How does a small protein grip a helical surface where many side chains are only methyl groups? The site on the ribosomal processing cysteine protease Prp, from a Clostridiaceae bacterium, poses this problem: its alanines and glycines lie among larger nonpolar residues, with charged groups nearby.

Target sequence: MIEVRVSKWGGVCSLVVEGHAGAAPKGRDIVCAAASALVYALDGTLRAFGAVVEGGLSPGRAVIRCGDNDRVRTAFLVAAVGFAQLQASYPQFVRASFEGLSC

Starting minibinder, 91 residues: IFDDPLDEIIKELAEEMMEMVKEEGLESDESLLLGLEGFASAILPILKKLAEKEEEEEEEEEEEAEEAIRKAKKEVKKELRELIESIKEKG

Structures and outcomes here are computed rather than measured, each change in binding reflecting how a structure prediction model rates that variant's interface. Every step makes mutations in the best binder so far, called the template, and is compared with it.

## Step 1: Pro5 and Leu33

What does Pro5→Leu + Leu33→Met do? Pro5, in the binder's first helix, touches target Gly27; Leu33, in the second, meets target Phe49, Thr74 and Ala75. The calculation disfavors the pair, and the template stays. The variant cannot be placed reliably, so contacts offer no explanation.

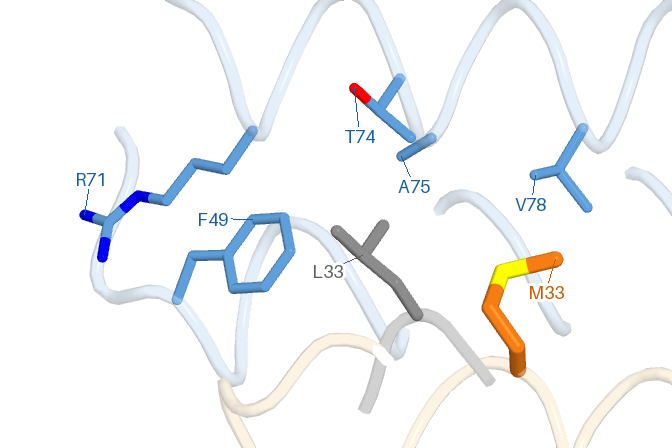
Leu33→Met overlaid on the earlier design's pose, with the old side chain gray, the new one orange and target residues, including Phe49, Thr74 and Ala75, blue. In every panel, a dashed line is a polar contact in that particular model; some don't hold up in repeat predictions, and the text doesn't count them.

## Step 2: Phe39 and Lys90

How does Phe39→Met + Lys90→Arg fare? Phe39, in the second helix, covers target Ala37 and Ala41, while Lys90, in the third, has no lasting contact. By the model, the variant is less likely to bind and is dropped. Its placement is uncertain, though a broad ring may cover alanines better than a flexible chain does.

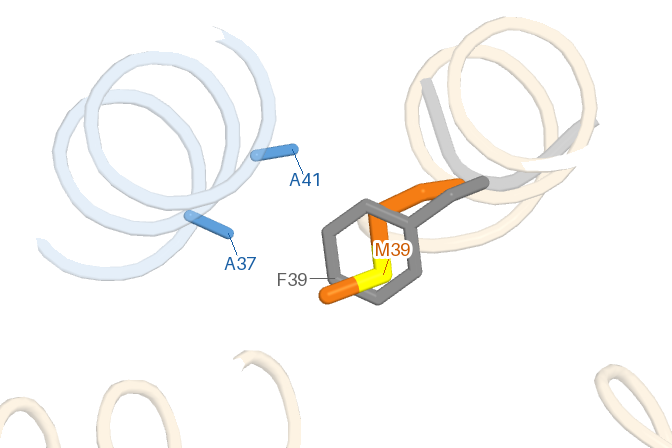
Phe39→Met beside target Ala37 and Ala41.

## Step 3: Asp4 and Glu54

What follows from Asp4→Leu + Glu54→Tyr? Asp4, in the opening loop, touches target Lys26 and hydrogen-bonds to the backbone of target Gly27, which second-helix Glu54 grazes. The predicted effect is about neutral, and the template stays. Leu4 loses the hydrogen bond and binder Asp3 its salt bridge to target Lys26, while Tyr54 gains target Arg28, perhaps offsetting those losses.

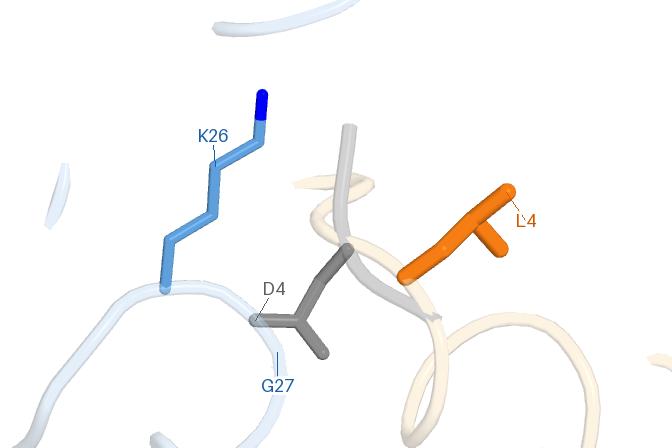
Asp4→Leu beside target Lys26 and Gly27.

## Step 4: Ile1 and Ile10

What comes of Ile1→Pro + Ile10→Met? Ile1 rests against target Ile2, Val17 and Cys32, its backbone hydrogen-bonding to Gly19, His20 and Gly60. First-helix Ile10 covers target Ala33, Ser36, Ala37 and Tyr40.

The calculation favors the pair, which enters the template. Pro1 retains only target Gly60, and Met10 keeps the same partners. Binder Phe2 gains target Arg61 and binder Ala51 gains target Ile30, while binder Asp3 loses its salt bridge. The binder may settle differently, but neither mutation can be credited alone.

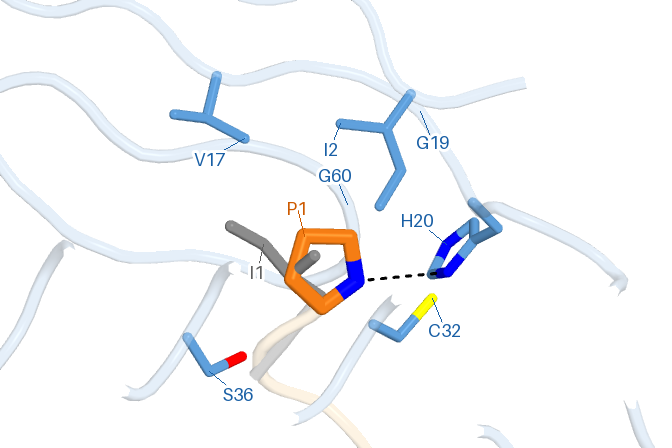
Ile1→Pro among target Ile2, Val17, Cys32 and Gly60.

## Step 5: Ala40 and Lys90

Does Ala40→Asn + Lys90→Ser matter? Second-helix Ala40 only brushes target Leu38 and Gln85, and Lys90 has no regular partner. The predicted effect is positive, and both mutations are kept. Asn40 rests against target Leu38, while binder Leu44 moves from target Leu86 and Tyr90 to Leu38 and Gly82. The larger residue at 40 may fill a gap, although its effect is not isolated.

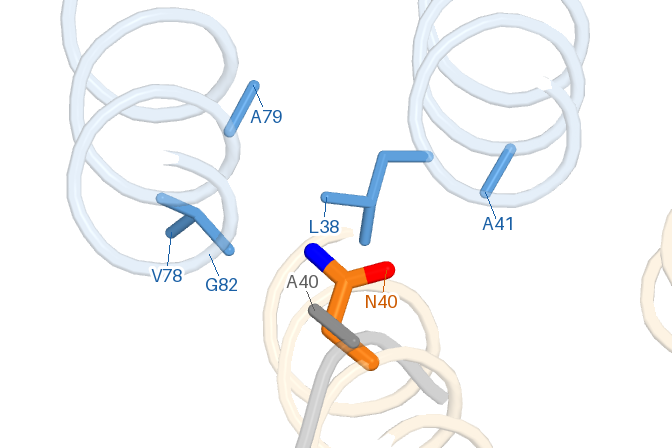
Ala40→Asn near target Leu38, Val78 and Gly82.

## Step 6: Lys11 and Leu36

How is Lys11→Phe + Leu36→Phe received? First-helix Lys11 lies against target Tyr40, and second-helix Leu36 sits among target Ala41, Leu42, Thr45, Ala75 and Val78. The pair is disfavored by the calculation and discarded. Both rings keep those partners, and Phe36 adds target Ala79. Binder Leu44 reverts to its earlier contacts, suggesting that extra bulk shifts the helix.

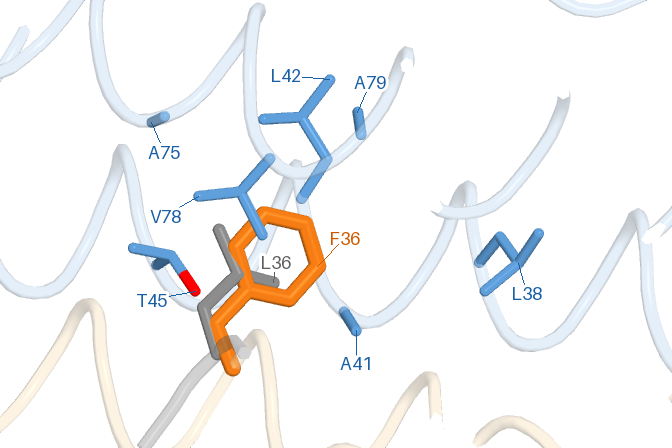
Leu36→Phe among target Leu42, Thr45, Val78 and Ala79.

## Step 7: Leu32 and Leu36

What about the isomers, Leu32→Ile + Leu36→Ile? Leu32 touches target Ala48 and Phe49, a turn before Leu36 enters its pocket. The model finds binding less likely, so the leucines stay. Ile32 trades target Ala48 for Thr45, and Ile36 loses target Leu42 and Ala75. Branching nearer the backbone probably fills the pocket less well.

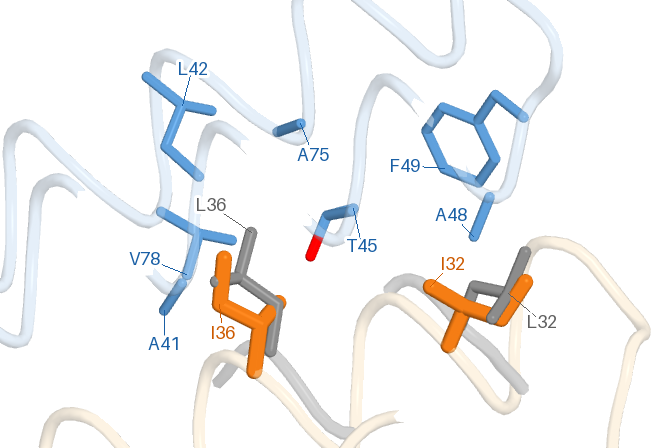
Leu32→Ile + Leu36→Ile near target Leu42, Thr45, Phe49 and Ala75.

## Step 8: Met10 and Glu61

Where does Met10→Tyr + Glu61→Gln lead? Met10 covers target Ala33, Ser36, Ala37 and Tyr40, while loop residue Glu61 skims target Arg28. The predicted effect is strongly negative, and neither is kept. No dependable bound structure emerges; tyrosine may be too bulky so close to the target helix.

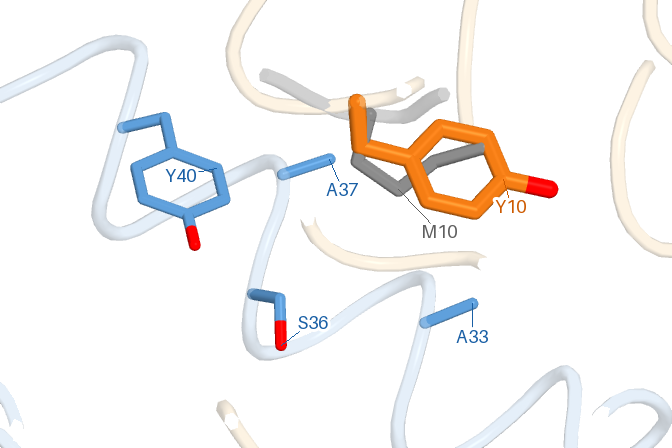
Met10→Tyr beside target Ala33, Ser36, Ala37 and Tyr40.

## Step 9: Pro5 and Met10

What happens with Pro5→Leu + Met10→Leu? Pro5 now only grazes target Gly27, and Met10 lies along the same helical patch. By the model, this variant is far less likely to bind, and the template stands. Leu5 finds no stable partner, Leu10 loses target Ser36, and binder Leu44 loses target Leu38. Leucine may fit poorly at 10, or proline may be useful for starting the helix.

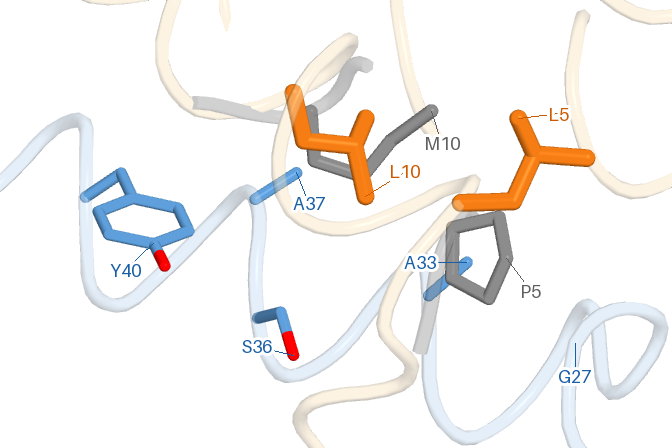
Pro5→Leu + Met10→Leu near target Gly27, Ser36 and Tyr40.

## Step 10: Ser86

What does Ser86→Ala change? Ser86 sits in the third helix without lasting target contact. The calculation is essentially indifferent, and serine stays. Alanine also lacks a partner, which likely explains the result.

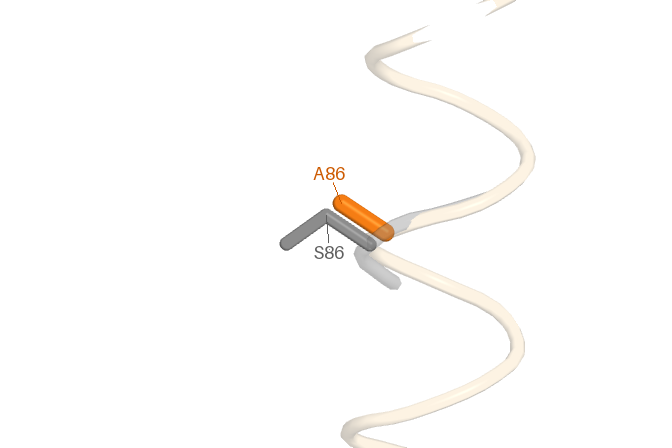
Ser86→Ala, with no target residue close enough to draw.

## Step 11: Asp3 and Asp29

How does Asp3→Val + Asp29→Val turn out? Asp3 touches target Pro59, while second-helix Asp29 meets target Phe49 and forms a salt bridge with Arg71. The predicted effect is negative, and both aspartates remain. The valines keep those neighbors and Val3 adds target His20, but the salt bridge disappears, as do binder Leu44's contacts with target Leu38 and Gly82. The lost charge pair is a plausible cause.

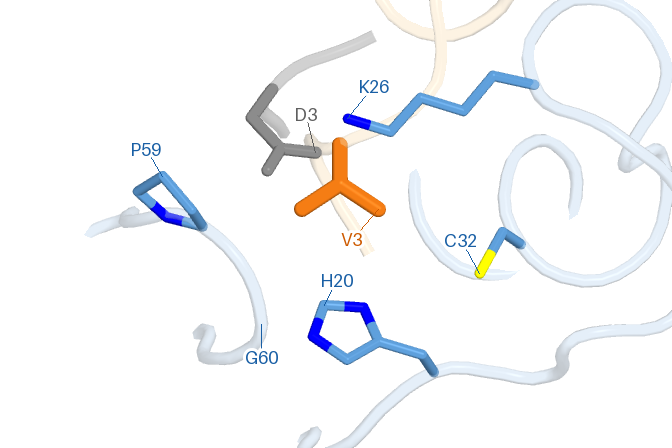
Asp3→Val near target His20, Lys26 and Pro59.

## Step 12: Glu60

What is the effect of Glu60→Met? This loop glutamate has no consistent target partner. The variant is more likely to bind, by the model, and becomes the template. Met60 hydrogen-bonds through its backbone to target Arg28. Because that bond does not use the new side chain, the benefit may come from altered loop shape or charge.

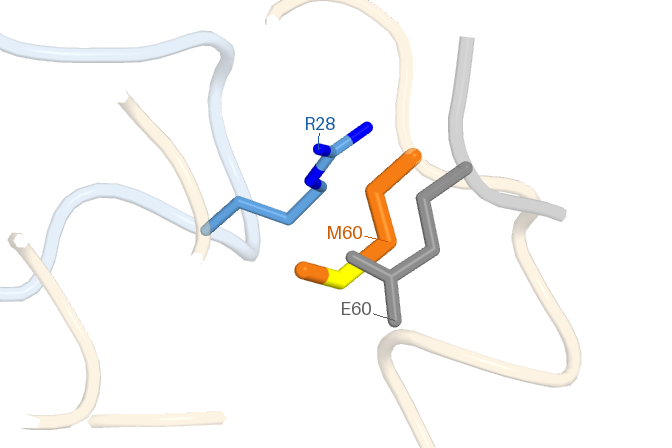
Glu60→Met beside target Arg28.

## Step 13: Met10 and Leu32

What results from Met10→Tyr + Leu32→Val? Met10 now contacts target Ala33, Ala37 and Tyr40, and Leu32 contacts target Ala48 and Phe49. The calculation strongly disfavors the pair, which is dropped. As in step 8, the binder has no reliable placement. This casts suspicion on the shared tyrosine, though the shorter valine may contribute.

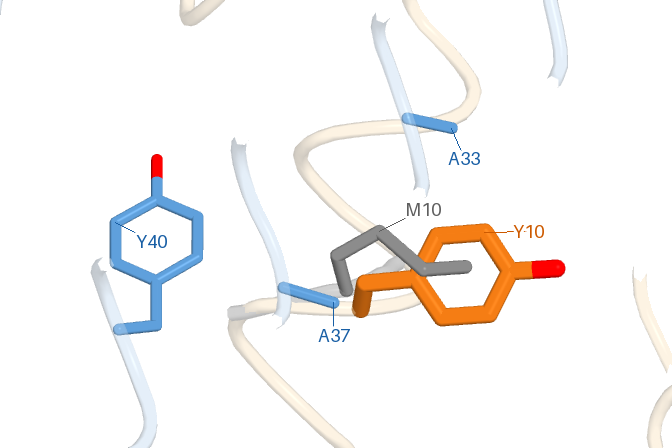
Met10→Tyr beside target Ala33, Ala37 and Tyr40.

## Step 14: Leu6 and Leu36

How does Leu6→Glu + Leu36→Met compare? First-helix Leu6 lies against target Gly27, Arg28 and Ala33, and Leu36 occupies its pocket. Binding is predicted to be less likely, so the template holds. Met36 keeps the pocket contacts and adds target Ala79, but Glu6 gives up leucine's packing and approaches target Asp29. Repulsion between these acids may contribute, and binder Asp4 also loses its hydrogen bond.

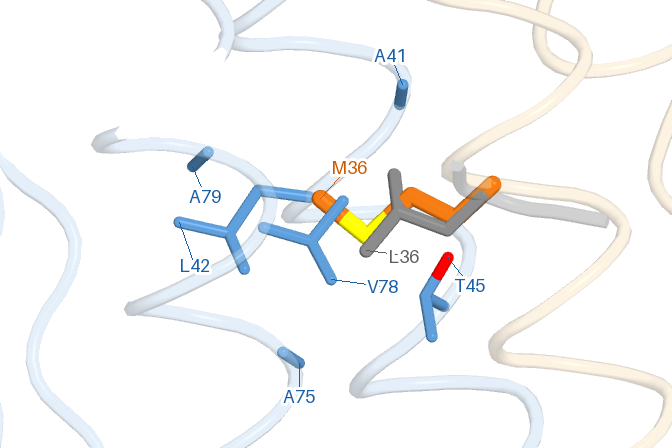
Leu36→Met among target Leu42, Thr45, Val78 and Ala79.

## Step 15: Phe2 and Met18

What does Phe2→Leu + Met18→Leu bring? Phe2, in the opening loop, touches target Ser36, Val39, Tyr40, Leu57, Arg61 and Ala62; first-helix Met18 covers target Gly44. The pair is favored by the calculation and carried forward. Leu18 still covers that glycine. Leu2 exchanges target Val39 and Arg61 for Ser58, and its backbone hydrogen-bonds to target Ser36. Binder Pro5 also settles against target Lys26 and Gly27, so the loop may seat better, though either mutation could be responsible.

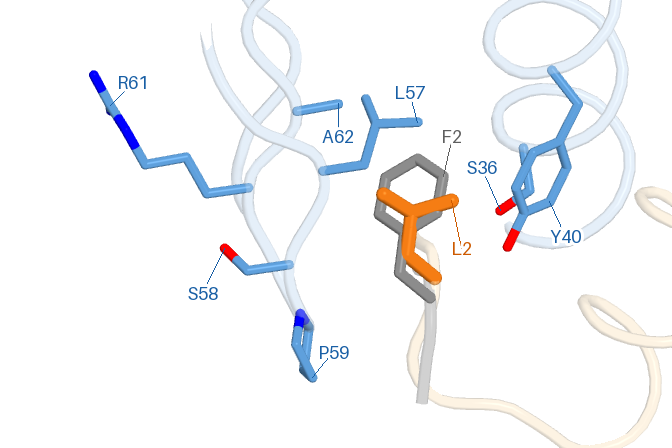
Phe2→Leu among target Ser36, Tyr40 and Leu57.

## Step 16: Asp7

What follows Asp7→Ala? In the first helix, Asp7 touches and hydrogen-bonds to target Ser36. The predicted effect is negative, and aspartate stays. Ala7 makes only glancing contacts, binder Leu6 and Met10 lose target Ala33, and Met10 also loses target Tyr40. The hydrogen bond probably helps hold this helix in place.

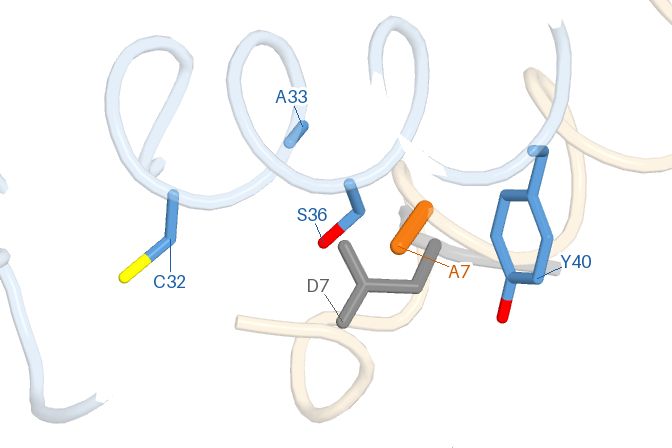
Asp7→Ala near target Ala33, Ser36 and Tyr40.

## Step 17: Ile69

How does Ile69→Met fare? Third-helix Ile69 just reaches target Gly27. By the model, binding is about as likely as before, and the template stays. Met69 merely brushes target Ile30, probably too lightly to matter.

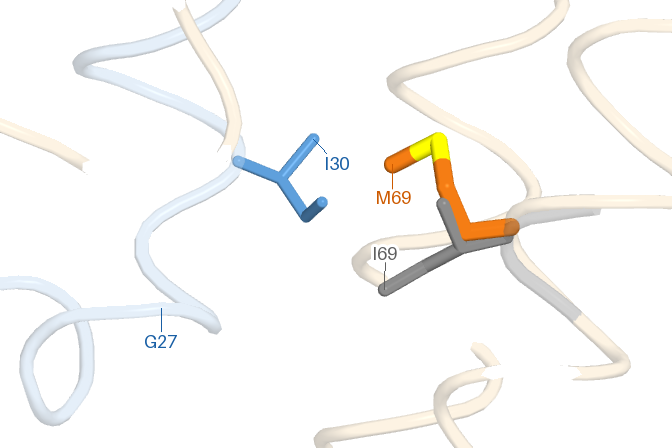
Ile69→Met near target Gly27 and Ile30.

## Step 18: Glu37, Glu54 and Lys74

What comes of Glu37→Ala + Glu54→Met + Lys74→Arg? In the second helix, Glu37 touches target Val78 and Glu54 touches target Arg28; third-helix Lys74 has no regular partner. The calculation favors the set, and all are kept. Ala37 retains its contact, Arg74 remains unengaged, and Met54 spans target Arg28 and Ile30. Binder Glu62 gains a salt bridge to that arginine. Nonpolar residues may suit the valine and isoleucine better than acids do, but the contributions cannot be separated.

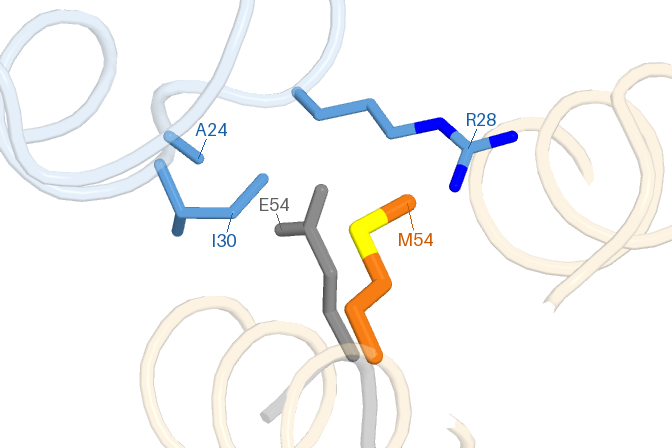
Glu54→Met near target Ala24, Arg28 and Ile30.

## The resulting design

The best design overall combines steps 4, 5, 12, 15 and 18 and is, by the model, far more likely to bind than the starting one.

Final sequence: PLDDPLDEIMKELAEEMLEMVKEEGLESDESLLLGLAGFNSAILPILKKLAEKMEEEEEMEEEEAEEAIRKAKREVKKELRELIESIKESG

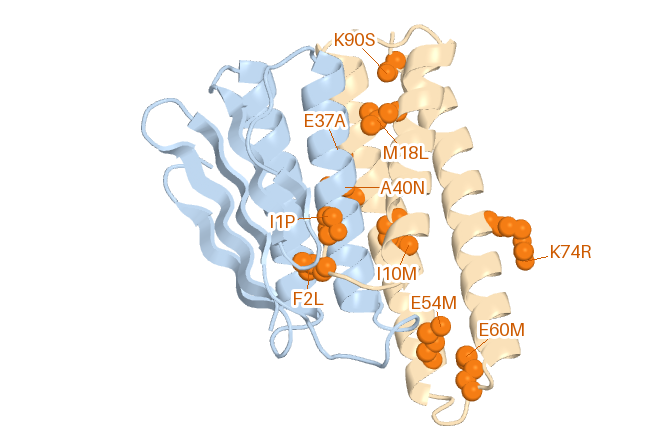
The final complex, with the target pale blue, the binder pale orange and side chains that differ from the start as orange spheres.

The predictions favor a mostly nonpolar face on the binder's second helix. Leu32 and Leu33 meet target Phe49, Leu36 fills the pocket by target Leu42 and Ala75, and Phe39 covers target alanines. Further along, Asn40 and Leu44 meet target Leu38, while Leu47, Leu50, Ala51 and Met54 gather around target Ile30.

On the first helix, they favor Pro5, nonpolar Leu6, flexible Met10 and Leu18. The opening loop carries nonpolar Pro1 and Leu2, although its seating varies: in the final model, Leu2 takes over target Ile2, Val17 and Cys32, and Pro1 meets target Ser36, Tyr40 and Leu57. Polar links complete the interface, from binder Asp7 to target Ser36, binder Asp29 to target Arg71, and binder Glu62 and the Met60 backbone to target Arg28.

The clearest change to avoid is losing the hydrogen bond at binder position 7. With less certainty, because these mutations come in pairs, the predictions also disfavor tyrosine or leucine at 10, leucine at 5, an acid at 6, loss of the acid at 29, and the replacements tried for Leu32, Leu33, Leu36 and Phe39. They favor side chains shaped to the surface and polar groups with suitable partners over simply reaching more of the target.